User: The target is a TNase-like domain-containing protein from a Halieaceae bacterium: MGRLLLFTLLLCTLGANAQTVQDGDSIIRGDGVRVRLYGIDAPEKDQPYGREARRVLKQYMPLVAKMKEYDEDRYGRLVVELFTEDNKSINAAMICSGAAWWYEYYAPDRPQFKQCQEDAQRSKRGLWAEEDVVAPWEWRRR

The starting design is a 65-residue minibinder: MIELKSSADYFRAVLEVHAVFMDLKKSGSSGPKTLDEFLEAAAEKTGYDPELFREPFADDFPEER

Folding the sequences together gives this model.
Amino acid sequence: MGRLLLFTLLLCTLGANAQTVQDGDSIIRGDGVRVRLYGIDAPEKDQPYGREARRVLKQYMPLVAKMKEYDEDRYGRLVVELFTEDNKSINAAMICSGAAWWYEYYAPDRPQFKQCQEDAQRSKRGLWAEEDVVAPWEWRRR
Amino acid sequence: MIELKSSADYFRAVLEVHAVFMDLKKSGSSGPKTLDEFLEAAAEKTGYDPELFREPFADDFPEER
Repeated sequence: MGRLLLFTLLLCTLGANAQTVQDGDSIIRGDGVRVRLYGIDAPEKDQPYGREARRVLKQYMPLVAKMKEYDEDRYGRLVVELFTEDNKSINAAMICSGAAWWYEYYAPDRPQFKQCQEDAQRSKRGLWAEEDVVAPWEWRRR
Repeated sequence: MIELKSSADYFRAVLEVHAVFMDLKKSGSSGPKTLDEFLEAAAEKTGYDPELFREPFADDFPEER
């Protein structure tokens, strides 16, 4: 049995790697399944830091090794938390890097997400360095 | 060239490369103008393999597809 990880790294041209990051909290898989990241809300594409948030998720995608499914939402999107091989949450990393908000309404019992957001705010990391910070759910009401 | 041995190392690399990108964008017309120029500068400043961040930054340099 060969080393699966080595094959993937050496053969980066595998066509099955057709995942498309839509924005900082959404992915479309190669099989067409729409994925929504649990408990986070990234700036919209037309919102300050929206393009940057998408890029950060793209940078984290090669690390994804495991997935926890929470539910499927009303629109057929698979709501998930993504993890690295050593069990670090990609969803939390998005918040910690300042690329997404902790969406407290949907994930009220996530102290890691809360701590990540507080640390990013204190450090003025990512979106928290913008001059007039507006939550994506408020931005969508405009 | 720095070897990324853990996910924590990779998260740190992502933050460092992103910070380089933001600093270089603040340079305006004196900053890198192509993806290759950015990747070269980022690798020089951080020591990380430039191919690790080619695809994530492609959309930020749309001149050649």

How does it sit on the target?

Expert: The predictions give it no reliable placement, so there are no starting contacts to describe. All structures and binding effects here are computed, and only experiments could confirm them.

User: Call the best design so far the reference, and make each trial from it. What does the binder mutation V14L do?

Expert: V14L weakens the modelled interaction. It enlarges a hydrophobic side chain in helix 1, but neither version docks convincingly, so contacts cannot explain the result.

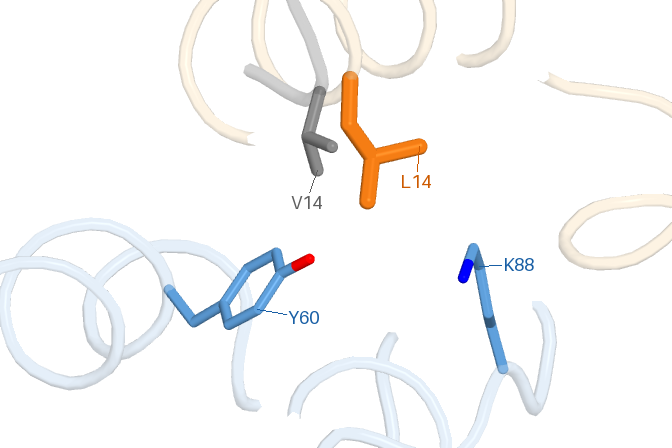
V14L near target Y60 and K88, with the old binder overlaid on the new pose, the old side chain gray, the new one orange and target residues blue. Each close-up shows one of several predicted models, with close polar atoms joined by dashes; the text goes by what most predictions agree on, which may be fewer bonds.

User: What about F21M?

Expert: The modelled interaction gets weaker. A flexible chain replaces an aromatic ring in helix 1, and the binder's placement stays uncertain. F21 is kept.

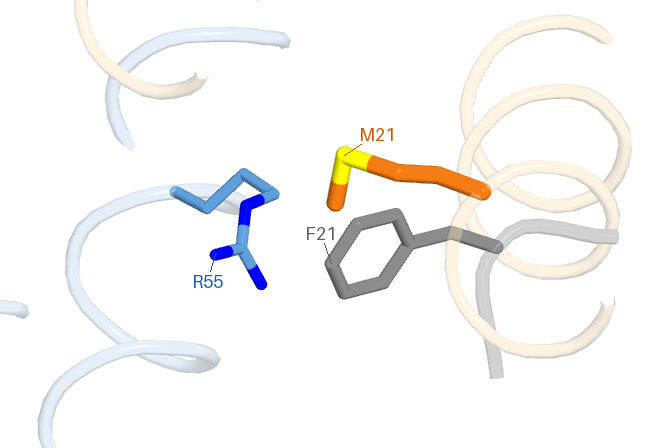
F21M with target R55.

User: And F21L?

Expert: Leucine also gives a weaker modelled interaction. Both replacements remove the ring, which may matter, though there is no dependable pose to show why. The starting design remains the reference.

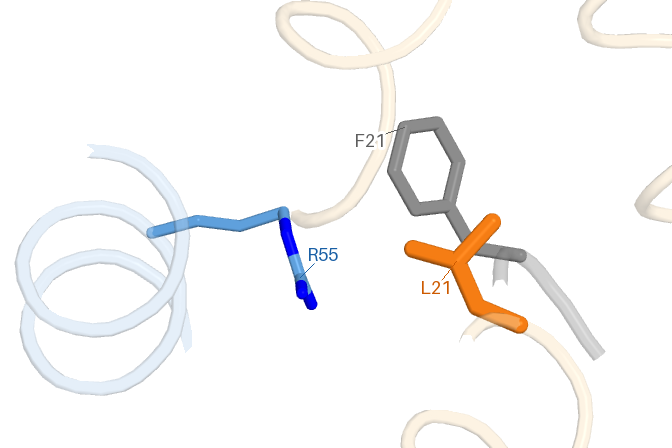
F21L with target R55.

User: What happens with A8D?

Expert: A8D strengthens the modelled interaction. The binder now takes a defined position, with D8 in helix 1 forming a salt bridge to K88 in a target loop. Alanine has no charge to offer that lysine, so the new pairing plausibly helps anchor the helix. This becomes the reference.

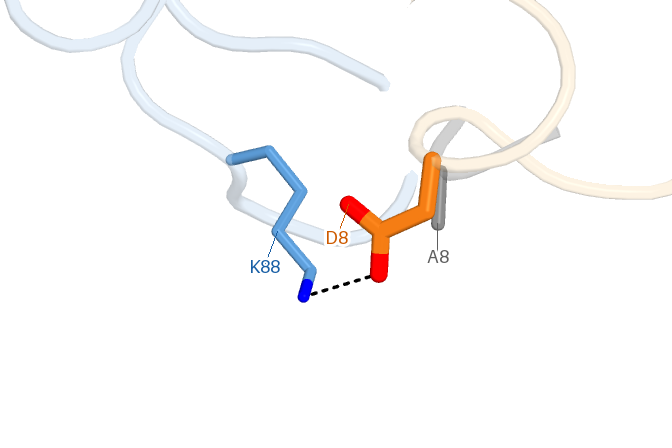
A8D with target K88.

User: How does S7M+V14F+F21L fare?

Expert: The modelled interaction becomes much weaker. In the reference, binder S7 hydrogen-bonds to target T84 and D86 and rests against T84 and K88. Binder V14 lies against target Q59 and Y60, and binder F21 against target R55. The variant has no reliable pose and is dropped. Methionine lacks serine's hydroxyl, phenylalanine adds bulk and leucine removes a ring, but their effects cannot be separated here.

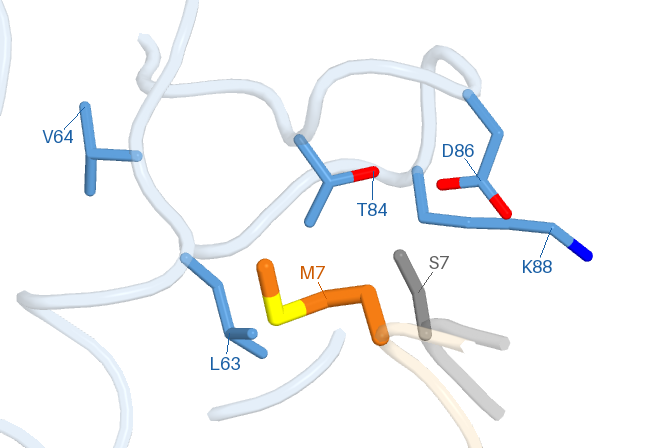
S7M near target T84, D86 and K88, with the variant overlaid on the earlier design's pose.

User: What does V14L alone do on this reference?

Expert: It makes the modelled interaction far weaker. Valine fits against target Q59 and Y60, whereas with leucine the binder no longer settles in place. Every larger residue tried here has fared poorly, alone or in combination, which suggests limited room. V14 stays.

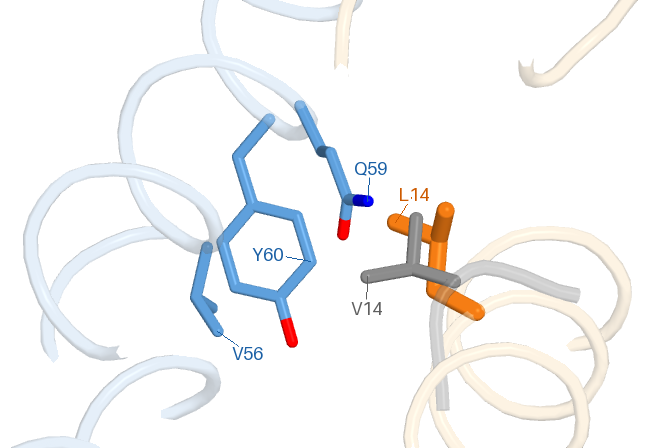
V14L with target V56, Q59 and Y60.

User: What about H18D?

Expert: The modelled interaction gets stronger. H18, in helix 1, lies against target E52, R55 and V56. Aspartate instead makes a salt bridge with target R55 and a hydrogen bond to target Y49, so a short carboxylate seems to suit these partners better than histidine's ring. Elsewhere, binder Y10 gains a hydrogen bond to the backbone of target Q59, and binder M22 comes against target Y49. H18D is carried forward.

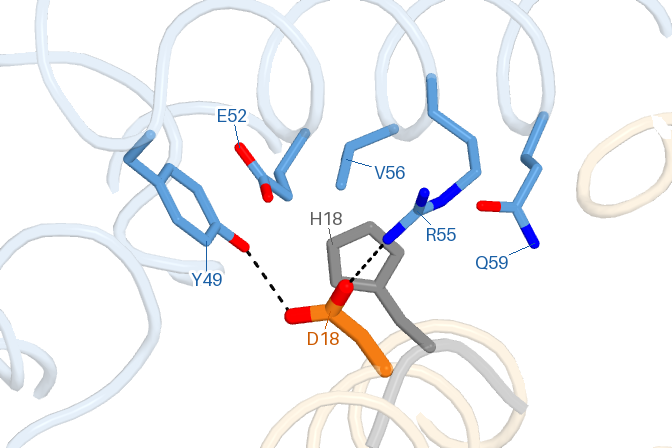
H18D with target Y49, E52, R55 and V56.

User: And D60K?

Expert: D60K sharply weakens the modelled interaction. D60, in binder helix 3, forms salt bridges with target R51 and R55, while the lysine variant cannot be placed reliably. Reversing the charge probably turns attraction to those arginines into repulsion. The reference keeps D60.

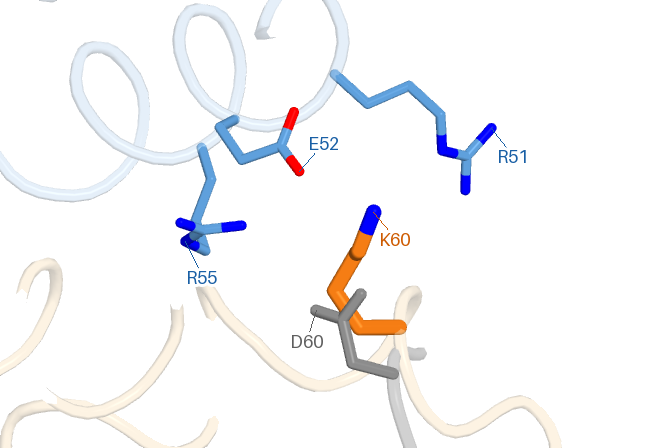
D60K with target R51, E52 and R55.

User: What does S7T+D59E do?

Expert: Together they strengthen the modelled interaction, and both join the reference. Binder T7 keeps serine's hydrogen bond to target D86 and its packing against T84 and K88, though the hydrogen bond to T84 goes. In helix 3, D59 only grazes target R51. E59 hydrogen-bonds to that residue through its own backbone and forms salt bridges with target R54 and K58.

Binder D18 also gains packing against target Y49, and binder K26 a hydrogen bond to the backbone of target A129. Glutamate's longer reach is a plausible contributor, but neither mutation is tested alone.

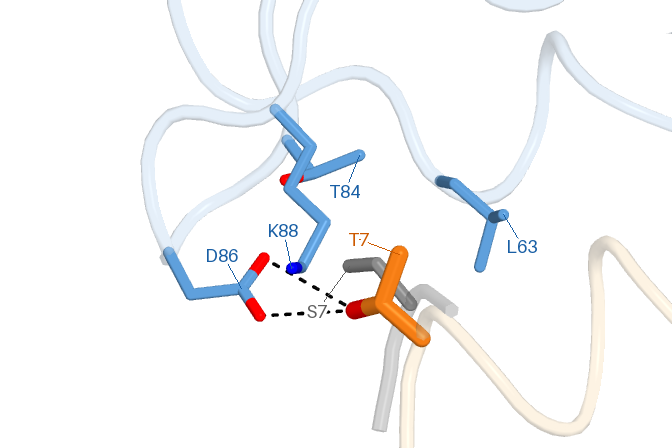
S7T with target T84, D86 and K88.

User: How about K26Y+F57L?

Expert: This pair leaves the modelled interaction weaker. In helix 1, Y26 gives up lysine's hydrogen bond to the backbone of target A129 and only brushes A129 and E130. In helix 3, L57 touches target R55, as phenylalanine does, and adds target Q59.

Other contacts shift too. Binder F53 meets target Q59, binder P56 meets target P62, and binder D60 pairs with target K58. However, binder D8 loses its packing against target K88, and binder E59 its backbone hydrogen bond to target R51. The gains apparently do not offset the losses, and neither mutation is kept.

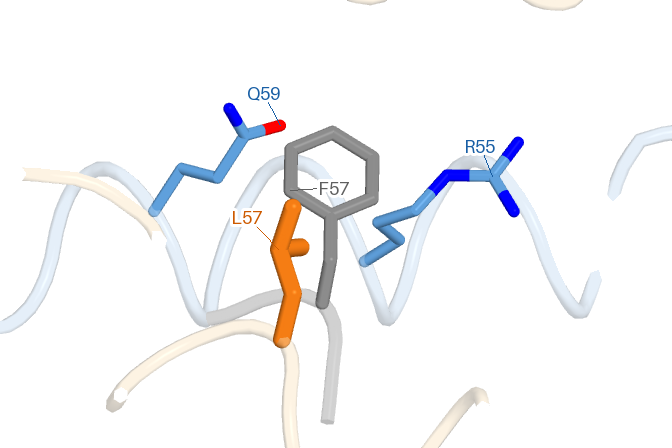
F57L near target R55 and Q59, with the old binder overlaid on the new pose.

User: What happens with M22D?

Expert: The modelled interaction is much weaker, so M22 stays. This helix 1 methionine rests against target Y49, while aspartate hardly reaches Y49 or R55. Packing also disappears between binder D8 and target K88, binder D18 and target Y49, and binder F21 and target E52. A short, charged side chain is probably a poor substitute for a long, nonpolar one beside the tyrosine ring.

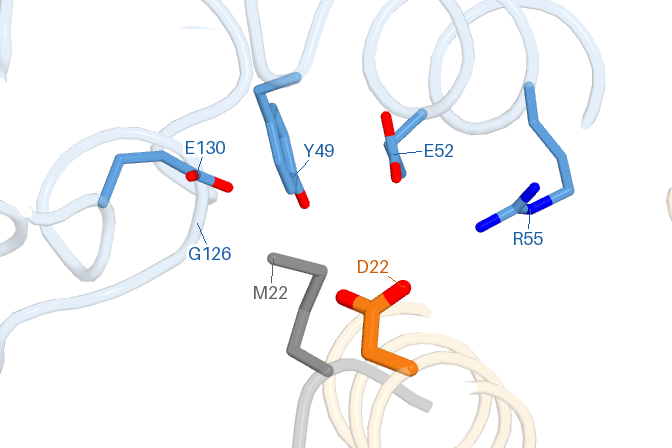
M22D with target Y49, E52 and R55.

User: And P56L?

Expert: It greatly weakens the modelled interaction. P56, in binder helix 3, sits against target R55 and Q59, and with leucine no trustworthy pose remains. Proline's compact ring restricts the backbone, so the loss could reflect altered local shape, extra bulk or both. P56 is retained.

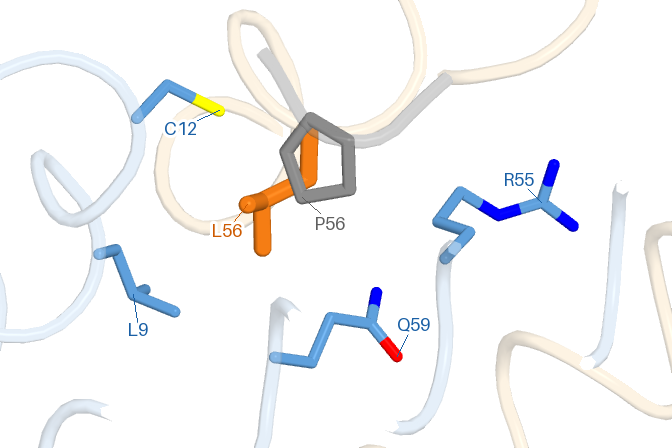
P56L with target residues including R55 and Q59.

User: What does L15I do?

Expert: L15I yields a stronger modelled interaction and enters the reference. Both side chains, in helix 1, contact target S97 and R125. Binder Y10 gains packing against target Y60, while the hydrogen bonds from binder K26 to target A129 and binder E59 to target R51 disappear. Isoleucine branches closer to the backbone and may adjust how the helix sits, but the contacts do not clearly explain the gain.

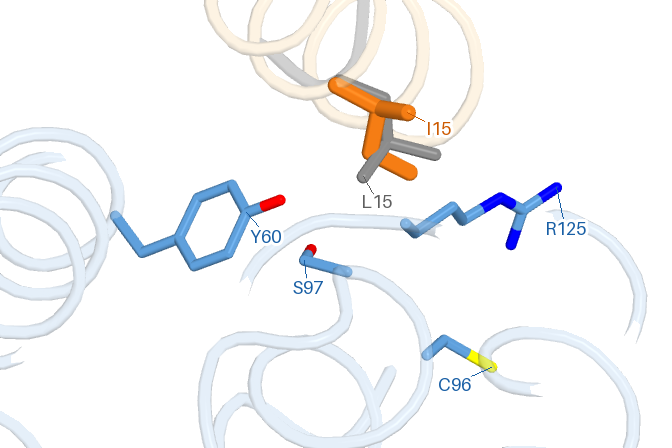
L15I with target Y60, C96, S97 and R125.

User: How does I15A+F21M+E59S fare?

Expert: The modelled interaction gets far weaker. Binder A15 loses isoleucine's contacts with target S97 and R125, and binder M21 only skims target R55, where the ring packs in the reference. Binder S59 loses the salt bridges to target R54 and K58, and binder Y10 comes away from target Y60. Lost packing and lost charge pairing may both contribute, in unknown shares. The reference is unchanged.

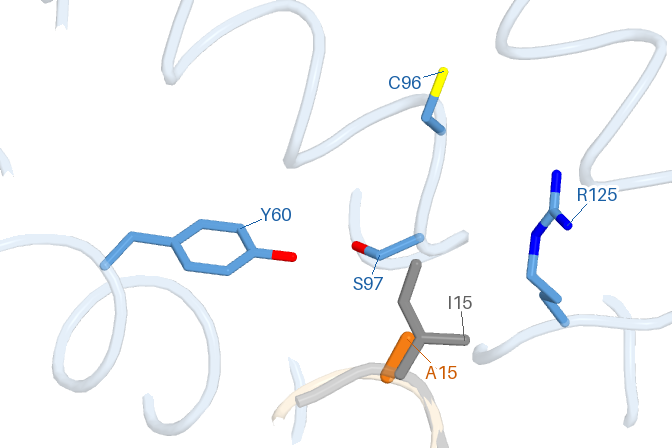
I15A with target Y60, C96, S97 and R125.

User: What about M22D+E64D?

Expert: The result is a weaker modelled interaction, and the pair is dropped. Binder M22 lies against target Y49 and E52, whereas D22 makes only glancing contact with Y49. Position 64, in helix 3, has no lasting target contact either way.

Binder F11 gains contact with target T84, and binder F53 and F57 with target Q59, but packing is lost between binder Y10 and target Y60 and between binder D18 and target Y49. Given its earlier result alone, M22D is the likelier cause.

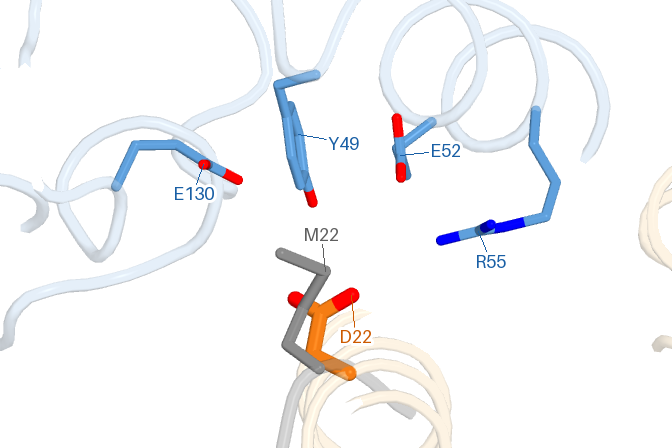
M22D with target Y49, E52, R55 and E130.

User: And A13M+S27A+R65Q?

Expert: These strengthen the modelled interaction, and all are carried forward. Binder positions 13 and 27 lie in helix 1 and position 65 in the terminal loop. None touches the target consistently before or after, so contacts do not explain the gain. Alanine favors helices more than serine does, making an effect on the binder's own fold possible, but no single mutation can be credited.

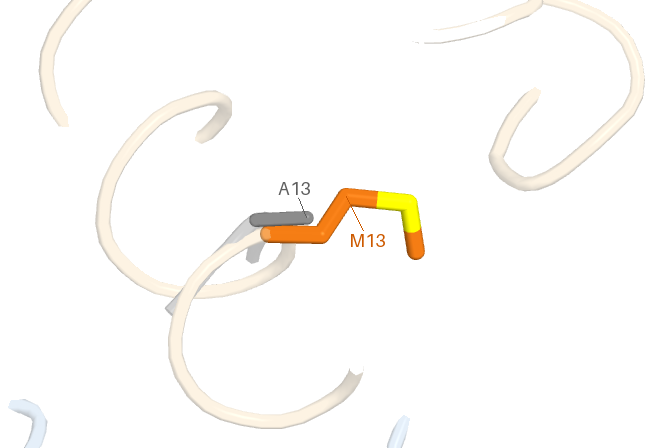
A13M, with no target residue close enough to be drawn.

User: What does K25R do?

Expert: The modelled interaction stays about the same. K25, in helix 1, forms a salt bridge with target E52. Arginine keeps it and adds another to target E130. The cost of taking charged groups out of water may cancel the benefit. The reference keeps K25.

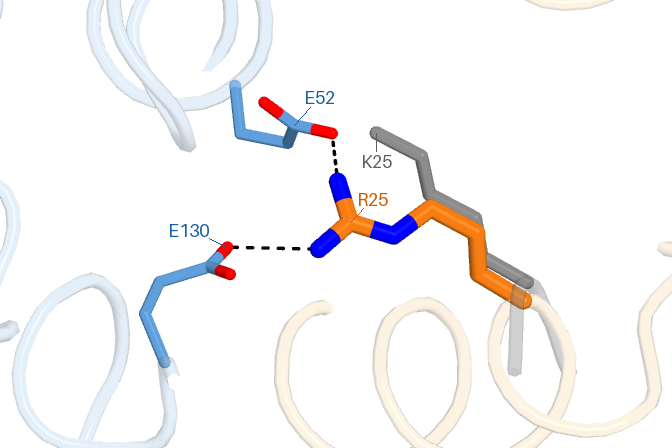
K25R with target E52 and E130.

User: How about E63D?

Expert: E63D leaves the modelled interaction essentially unchanged. It shortens a helix 3 side chain while preserving its charge, and neither version holds a contact with the target. E63 stays.

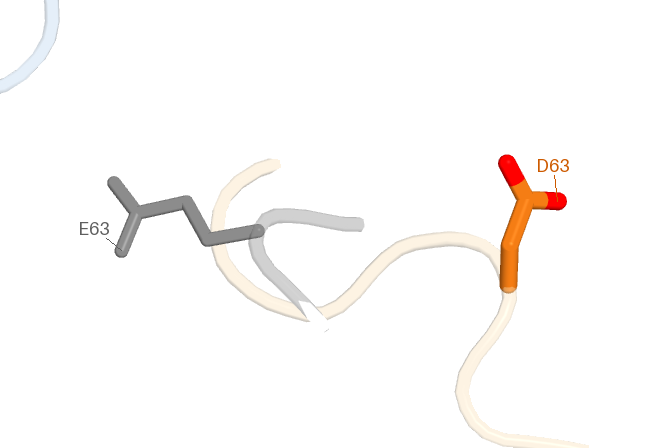
E63D, with the old binder overlaid on the new pose and no target residue close enough to be drawn.

User: Which design comes out best overall?

Expert: The best in the predictions carries S7T+A8D+A13M+L15I+H18D+S27A+D59E+R65Q: MIELKSTDDYFRMVIEVDAVFMDLKKAGSSGPKTLDEFLEAAAEKTGYDPELFREPFAEDFPEEQ

Its modelled interaction is far stronger than the starting design's, and its interface is predicted with confidence.

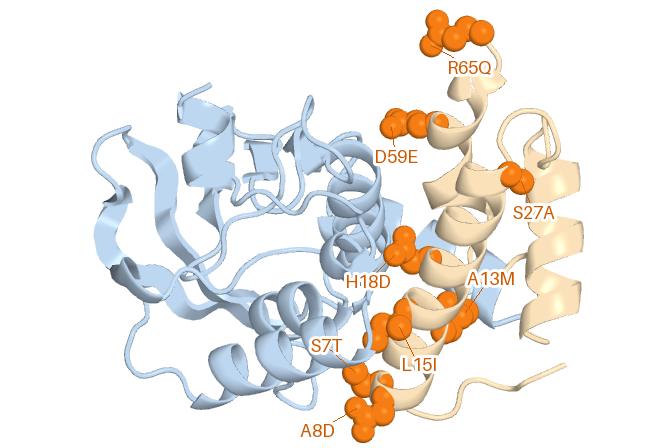
The final complex, with the target pale blue, the binder pale orange and side chains that differ from the start shown as orange spheres.

User: What does this target want from a binder?

Expert: The predictions favor a helix 1 face that combines close packing with well-placed polar groups. At one end, a small hydroxyl-bearing residue at binder position 7 meets target D86, and an aspartate at 8 pairs with target K88. Binder Y10 and F11 lie against target Y60 and L63, with F11 also reaching target K88, I90 and A93, though neither aromatic residue is tested by mutation. Valine is favored at 14, against target Q59 and Y60, and isoleucine at 15, against target S97 and R125.

Further along, the predictions favor aspartate at 18 for target Y49 and R55, phenylalanine at 21 for target E52 and R55, and methionine at 22 for target Y49 and E52. Either lysine or arginine at 25 pairs with target E52. From helix 3, binder P56 and F57 pack around target R55, while acidic residues at 59 and 60 match the positive patch of target R54, R55 and K58.

The predictions argue against enlarging binder V14, replacing the ring of F21, putting aspartate at 22 or leucine at 56, and reversing the charge at 60. They favor acidic side chains where these can reach the target's lysines and arginines, with the neighboring nonpolar packing left intact.